Building a Nanobody Interface on an HMA Domain, One Edit at a Time

The target is an HMA domain-containing protein from Methylobacteriaceae, and the sequence shown may be one domain of a longer protein. HMA domains are best known for binding metal ions, typically through a pair of cysteines. The binder is a nanobody of 124 residues. Numbers simply count along each chain, so they may differ from standard antibody numbering.

Target sequence: MSDRPKASLSKVTFTVPGMICDGCAEKVRDAVLGVPGVHQAKPSTWHKRVTVTFEASRIEPGQIRSALDSAGFETGAVRP

Starting binder sequence: QVQLVESGGGLVQAGDSLRLACAASGITGYIAYTGWFRQAPGKEREYIARIYVSTGSTYYADSVKGRYTISRDNAKNTAYLQMNSLKPEDTANYYCAARVVTYDDGEYYAEEYWGQGTQVTVSS

Predicted starting complex, target first:
């Protein structure tokens, strides 16, 4: 059995200036994918951004930002 | 295919303890966290405990904090929920959940799976 929602998915991109290496990108990945309702993550150390696909009916982008903050990463908002 | 199998449920009296186990198999990526949710008759599902595999960090709902302990045996891909000081209000179907991460072409995907549940009944 799996959590396969029918709700529409949304994307948001966060600027993460502290994501400067592969190890940081792994921590960013784990932080965002650990939020229930997040389906995909694409971190980029080159652009210092993470693009997150999530269930907009279940979570808000602010919850994803809070997970990044708790993992030690300051974020700037990039429009969804 | 991912399978989660719960065990350890049963009928107990108020104040008793139970230990639930959740065995995971068929994992093709990695587990971000294992957790438990419960659902009592006529109530909404309640996510009650979570343990993150890479950090060991835990989360507990206020309703169980201090009474329940989640742990994990990484070698066996098994999570445990130790439930102490059980109350009649804890009566519910308990479901193990796992958040599985896979990688494809530069992107990480997460999906949550759960088992069929194990019944815990606490009589007063």
């Amino acid at each position: 059995m799996s959590d396969r929602p029918k709700a529409s998915l949304s994307k948001v991109t966060f600027t993460v200036p502290g994501m400067i290496c592969d190890g940081c990108a792994e921590k960013v990945r784990d932080a965002v994918l650990g939020v229930p309702g997040v389906h995909q993550a694409k971190p980029s150390t080159w652009h210092k951004r993470v693009t997150v696909t999530f269930e907009a009916s279940r979570i808000e982008p602010g919850q994803i930002r809070s997970a990044l903050d708790s993992a030690g990463f300051e974020t700037g908002a990039v429009r969804p | 295919q991912v399978q989660l199998v719960e065990s350890g449920g049963g009928l107990v009296q108020a104040g008793d303890s139970l230990r639930l186990a959740c065995a995971a198999s068929g994992i093709t990526g990695y587990i971000a966290y294992t957790g438990w949710f419960r659902q009592a008759p006529g109530k909404e599902r309640e996510y009650i405990a979570r343990i993150y595999v890479s950090t060991g960090s835990t989360y507990y709902a206020d309703s169980v904090k201090g009474r329940y302990t989640i742990s994990r045996d990484n070698a066996k891909n098994t999570a445990y929920l130790q439930m102490n000081s059980l109350k009649p209000e804890d009566t519910a179907n308990y479901y193990c959940a796992a958040r599985v991460v896979t990688y494809d072409d530069g992107e990480y995907y997460a999906e949550e799976y759960w088992g069929q549940g194990t019944q815990v009944t606490v009589s007063s």

The site on the target has three parts. The end of a helix supplies Arg29, Asp30, Leu33 and Gly34. A loop, Val35 to Val38, follows it, and a strand then runs from His39 to Pro43. The surface is therefore mixed: a charged pair, a greasy leucine, exposed backbone and a strand edge.

Every structure and every outcome here is computed, not measured in a laboratory.

In the starting model, all three CDRs of the binder take part. In CDR1, Tyr30 lies against the target's Arg29 and hydrogen-bonds to Arg29 and Asp30, while Tyr33 rests on Gly34. In CDR2, Tyr52 touches Gly34 and hydrogen-bonds to its backbone. CDR3 does the most, reaching from the target's helix to its strand. Each step below tries one edit on the running best, the best design found so far. Try to answer each question before reading on.

1. Step one. Tyr108 sits in the binder's CDR3. What happens if Y108L swaps its aromatic ring and hydroxyl for a smaller, purely greasy side chain?
Result: Y108L is predicted to be harmful, and the start remains the running best. Tyr108 hydrogen-bonds to the target's Arg29, lies against Arg29, Leu33 and Pro43, and pairs backbone to backbone with Ala41. With leucine, the model no longer places the binder with confidence, so the new contacts cannot be read. A likely reason is that leucine lacks both the ring and the hydroxyl.

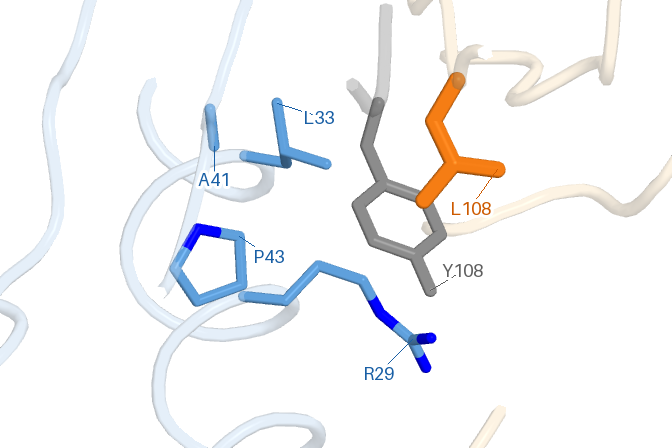
Y108L, with the old side chain in gray, the new one in orange and the target's Arg29, Leu33, Ala41 and Pro43 in blue; the variant is laid onto the earlier design's pose. The close-ups each come from a single predicted structure, whose polar contacts are dashed; a bond that most other predictions lack is treated as absent in the text.

2. Step two. Tyr30 is in CDR1. Can a small, branched, greasy residue do its job, as in Y30V?
Result: Predicted affinity falls with Y30V, so the edit is not kept. Tyr30 hydrogen-bonds to the target's Arg29 and Asp30 and covers part of Arg29. The valine variant has no reliable predicted placement. Valine cannot form side-chain hydrogen bonds, which probably matters beside two charged residues.

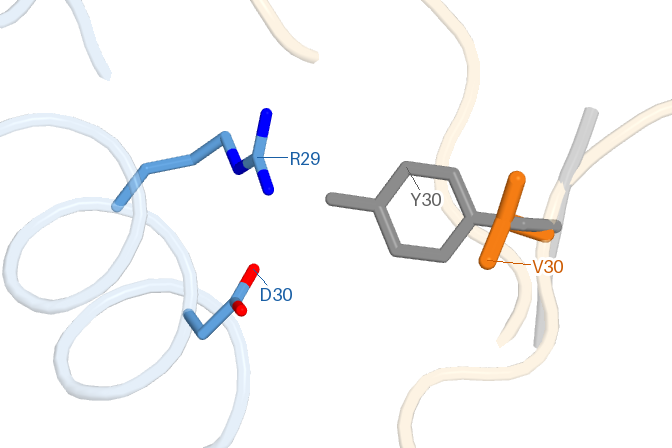
Y30V, shown with the target's Arg29 and Asp30.

3. Step three. Glu112 lies late in CDR3 and carries a negative charge. What does E112H do by replacing it with a histidine ring?
Result: E112H is predicted to destabilize the complex, and the start stays in place. This is a puzzle, because Glu112 sits near the target's Asp3, another negative charge, and removing such a clash might be expected to help. The histidine variant has no dependable pose, and the known contacts do not explain the result.

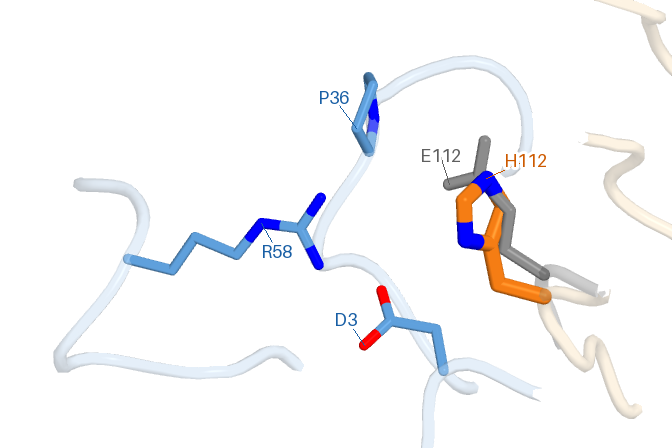
E112H, shown with the target's Asp3, Pro36 and Arg58; the variant is laid onto the earlier design's pose.

4. Step four. Ala110 is a very small residue in CDR3. Is there room for the much larger side chain of A110H?
Result: The edit is predicted to be harmful and is set aside. Ala110 touches the target's Leu33, and its backbone pairs with the backbone of His39. Once histidine is in place, the modelled position of the binder becomes uncertain. The added bulk may not fit where alanine lies close to the target, though this is an inference.

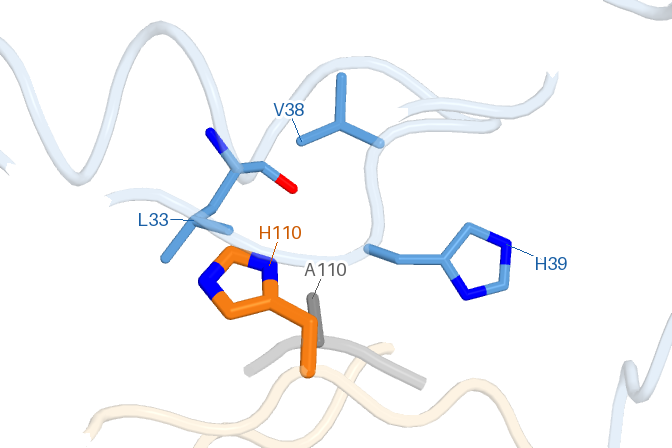
A110H, shown with the target's Leu33, Val38 and His39; the variant is laid onto the earlier design's pose.

5. Step five. Ala32 is in CDR1, between Tyr30 and Tyr33. What does A32L change by extending this short side chain into a larger greasy one?
Result: A32L is predicted to stabilize the complex, by a large margin, and it becomes the running best. Ala32 has no lasting contact with the target, whereas Leu32 rests against Asp30 and Leu33. Tyr30 also comes to touch Asp30. There is a cost: Tyr52 loses its contact and hydrogen bond with Gly34, and Tyr108 no longer touches Leu33. The greasy match between the binder's Leu32 and the target's Leu33 plausibly outweighs those losses.

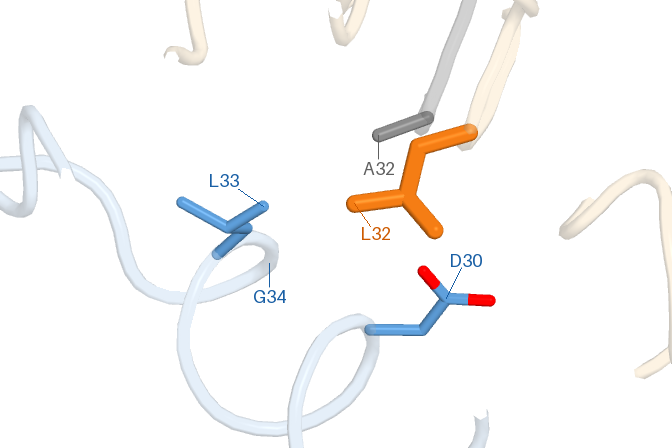
A32L, shown with the target's Asp30, Leu33 and Gly34.

6. Step six. Asp105 is in CDR3. Does the design need its charged side chain, or can D105G remove it?
Result: D105G is predicted to be harmless, leaving the outcome about the same, and the running best does not change. Neither the aspartate nor the glycine keeps a steady contact with the target, which fits the flat result.

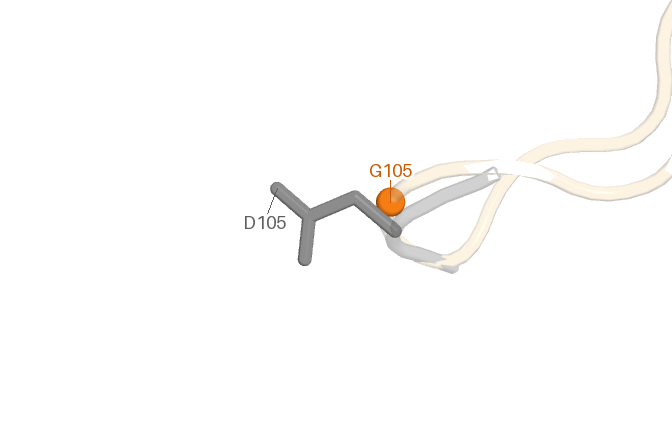
D105G; no target residue is close enough to be drawn.

7. Step seven. The running best now carries Leu32. Does Y108L fare differently in this new setting?
Result: Predicted affinity falls far below that of the running best, so Tyr108 stays. In this design Tyr108 lies against the target's Arg29 and Pro43 and keeps its backbone pairing with Ala41. With leucine, confidence in the binding pose is lost again. The gain in CDR1 evidently does not make up for the missing aromatic ring.

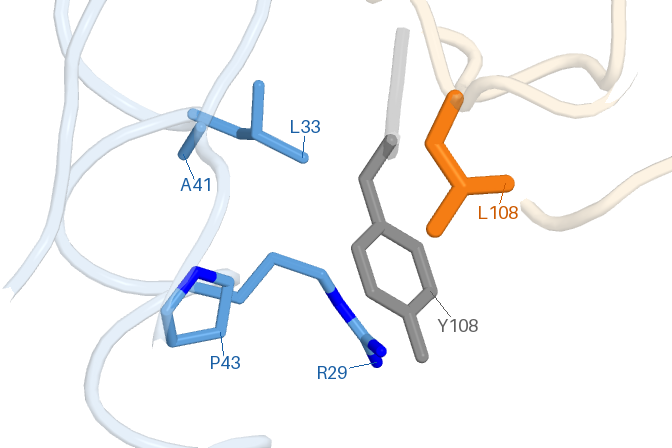
Y108L in the design carrying Leu32, shown with the target's Arg29, Leu33, Ala41 and Pro43.

8. Step eight. Asparagine is polar and can hydrogen-bond, but it is much smaller than tyrosine. Is that enough for Y30N in CDR1?
Result: Y30N is predicted to be strongly harmful and is not carried forward. Tyr30's hydrogen bonds to the target's Arg29 and Asp30 vanish, along with its contact with both residues, and Asn30 holds nothing steadily. Tyr52 regains its hydrogen bond to the backbone of Gly34, but the design still ranks far lower. Polarity without tyrosine's size and ring seems insufficient here.

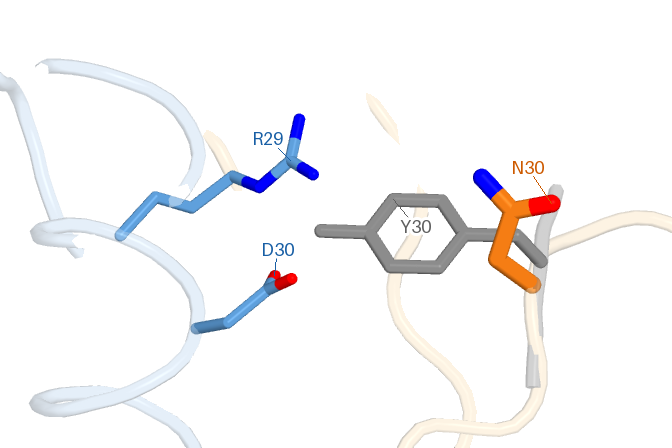
Y30N, shown with the target's Arg29 and Asp30.

9. Step nine. Arg99, near the start of CDR3, is long and positively charged. What if R99L keeps some bulk but drops the charge?
Result: R99L is predicted to destabilize the complex severely, and the arginine is retained. Arg99's side chain hydrogen-bonds to the target's backbone at Leu33, Val35 and Val38. Leu99 makes only slight contact with Leu33. Tyr52 again recovers its bond to the Gly34 backbone, without rescuing the design. The simplest reading is that leucine's side chain cannot hydrogen-bond to that exposed backbone.

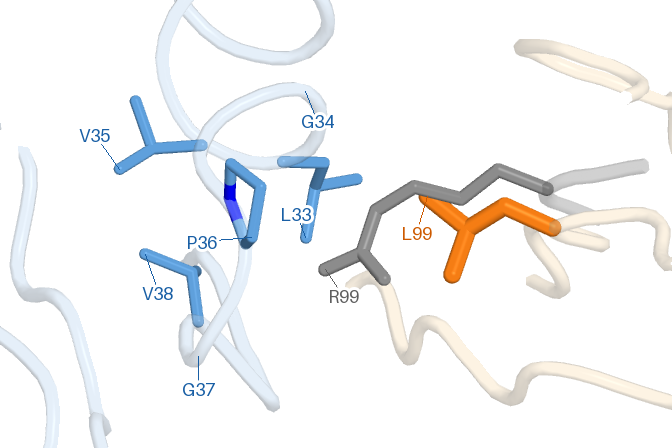
R99L, shown with the target's Leu33, Gly34, Val35, Pro36, Gly37 and Val38.

10. Step ten. The target's Arg29 is positive and its Asp30 negative. How does a negative side chain fare opposite them in Y30D?
Result: Y30D brings a large drop in predicted affinity, and Tyr30 remains. The aspartate keeps only a faint touch on the target's Arg29. Tyr52 regains both its contact with Gly34 and its bond to that backbone, but Arg99 loses its bond to the Val35 backbone and Glu107 loses its bond to Gln40. As with valine and asparagine, the small replacement lacks the broad ring of tyrosine.

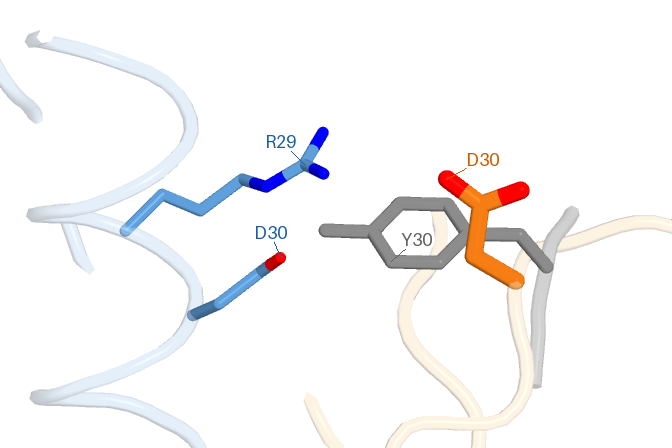
Y30D, shown with the target's Arg29 and Asp30.

11. Step eleven. Gly106 in CDR3 has no side chain. Does giving it one, with G106V, improve the fit?
Result: The edit is predicted to be harmful, and glycine is kept. Gly106 only grazes the target's Lys42, while Val106 lies firmly against it. The neighboring Glu107, however, loses its hydrogen bond to Gln40. The new greasy contact probably does not repay that polar loss.

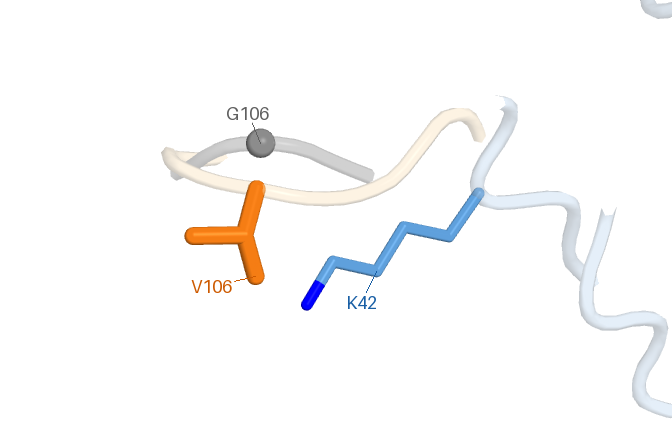
G106V, shown with the target's Lys42.

12. Step twelve. Position 112 in CDR3 returns. What if E112D keeps the negative charge but shortens the side chain?
Result: E112D is predicted to be helpful, a plain rather than large improvement, and it joins Leu32 in the running best. In the current model, neither Glu112 nor Asp112 holds a steady contact with the target. The visible change is elsewhere: Tyr33 gains a hydrogen bond to the backbone of Gly34. That may contribute, but the contacts do not show how residue 112 would cause it.

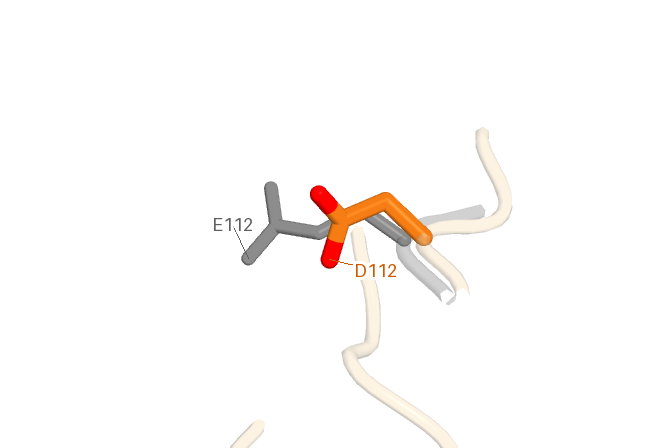
E112D; no target residue is close enough to be drawn.

13. Step thirteen. Val100 sits between Arg99 and Val101 in CDR3. Does the slightly larger greasy side chain of V100I matter?
Result: V100I is predicted to be neutral, so the running best stays as it is. Neither valine nor isoleucine makes a lasting contact with the target here, and the two side chains are chemically alike.

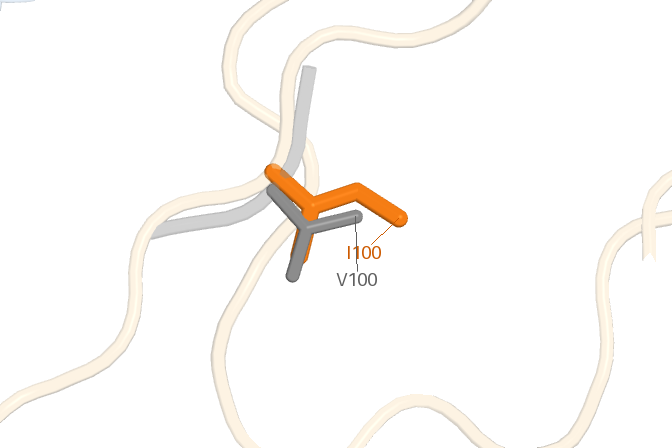
V100I; no target residue is close enough to be drawn.

14. Step fourteen. The next residue along is Val101. Will the site accept a longer, polar side chain there, as in V101Q?
Result: V101Q is predicted to be very harmful, and valine holds its place. Val101 lies against the target's Leu33. With glutamine, the model gives no pose worth trusting, so any replacement contacts are unknown. A polar group is probably a poor match for that greasy leucine.

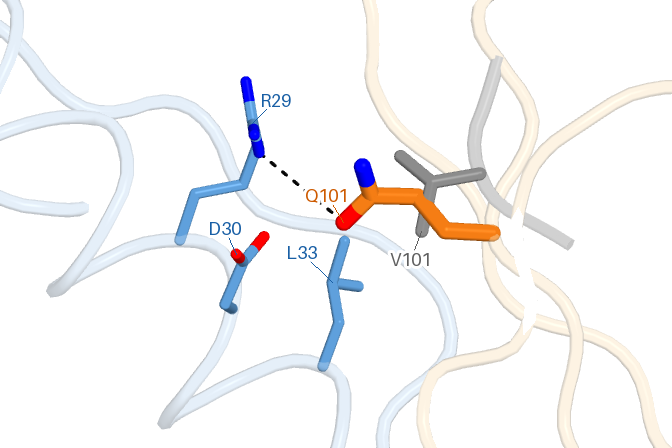
V101Q, shown with the target's Arg29, Asp30 and Leu33.

15. Step fifteen. Thr55 is in CDR2. Does T55S, which trims one methyl group and keeps the hydroxyl, make a difference?
Result: The edit is predicted to be harmless, with no real change, and the running best keeps threonine. Neither side chain has a steady contact with the target, so the small trim has little at the interface to disturb.

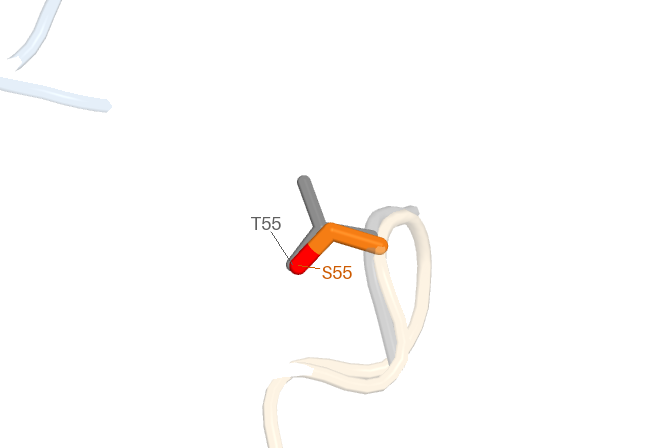
T55S; no target residue is close enough to be drawn.

16. Step sixteen. Tyr108 is tested with another greasy residue. Does the compact, branched side chain of Y108V suit the spot better than leucine?
Result: Y108V is predicted to destabilize the complex badly, and tyrosine stays. Tyr108 touches the target's Arg29 and Pro43 while its backbone pairs with Ala41. The valine variant, like both leucine trials, yields no confident placement. Again the aromatic ring and hydroxyl are missing, which is the likeliest common cause.

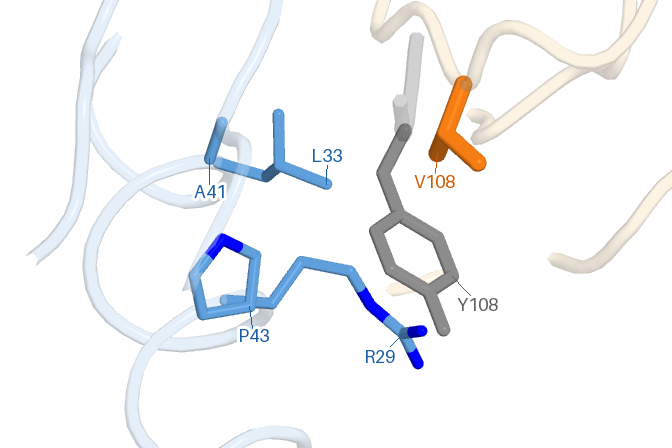
Y108V, shown with the target's Arg29, Leu33, Ala41 and Pro43.

The overall best design is the start plus two edits, A32L and E112D. It is predicted to be far better than the start, though confidence in its modelled interface is only moderate.

Final binder sequence: QVQLVESGGGLVQAGDSLRLACAASGITGYILYTGWFRQAPGKEREYIARIYVSTGSTYYADSVKGRYTISRDNAKNTAYLQMNSLKPEDTANYYCAARVVTYDDGEYYAEDYWGQGTQVTVSS

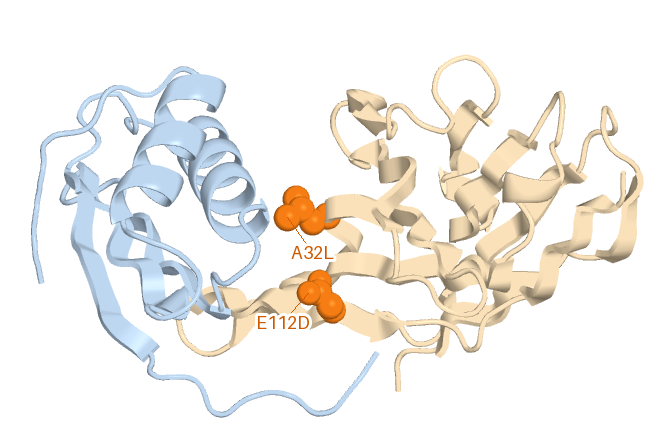
The whole final complex, with the target in pale blue, the binder in pale orange and the side chains that differ from the start as orange spheres.

What does this target want from a binder? The predictions favor a tyrosine at binder position 30, facing the target's Arg29 and Asp30; valine, asparagine and aspartate all do worse there. They also favor a tyrosine at 108, against Arg29 and Pro43, where leucine and valine both fail to hold a confident pose.

Around the target's Leu33, the predictions favor greasy side chains: leucine at 32 and valine at 101, with glutamine at 101 to be avoided. Position 110 seems to want a small residue, though histidine is the only alternative tried. Arginine at 99 suits the exposed backbone from Leu33 to Val38, and leucine does not replace it.

Glycine at 106 is favored over valine, perhaps because it leaves Glu107 free to bond with Gln40. At 112 a short acidic residue is preferred, for reasons the contacts leave unclear. Tyr33, Glu107 and Tyr109 also touch the target in the final model, but no edit tests them.

Positions 55, 100 and 105 tolerate the single change tried at each, and none of them has a steady contact with the target. The broader lesson is to protect the residues that already hold the site, and to look for gains where a nearby side chain is too short to reach it. New contacts alone are a weak guide: valine at 106 adds one and still ranks lower.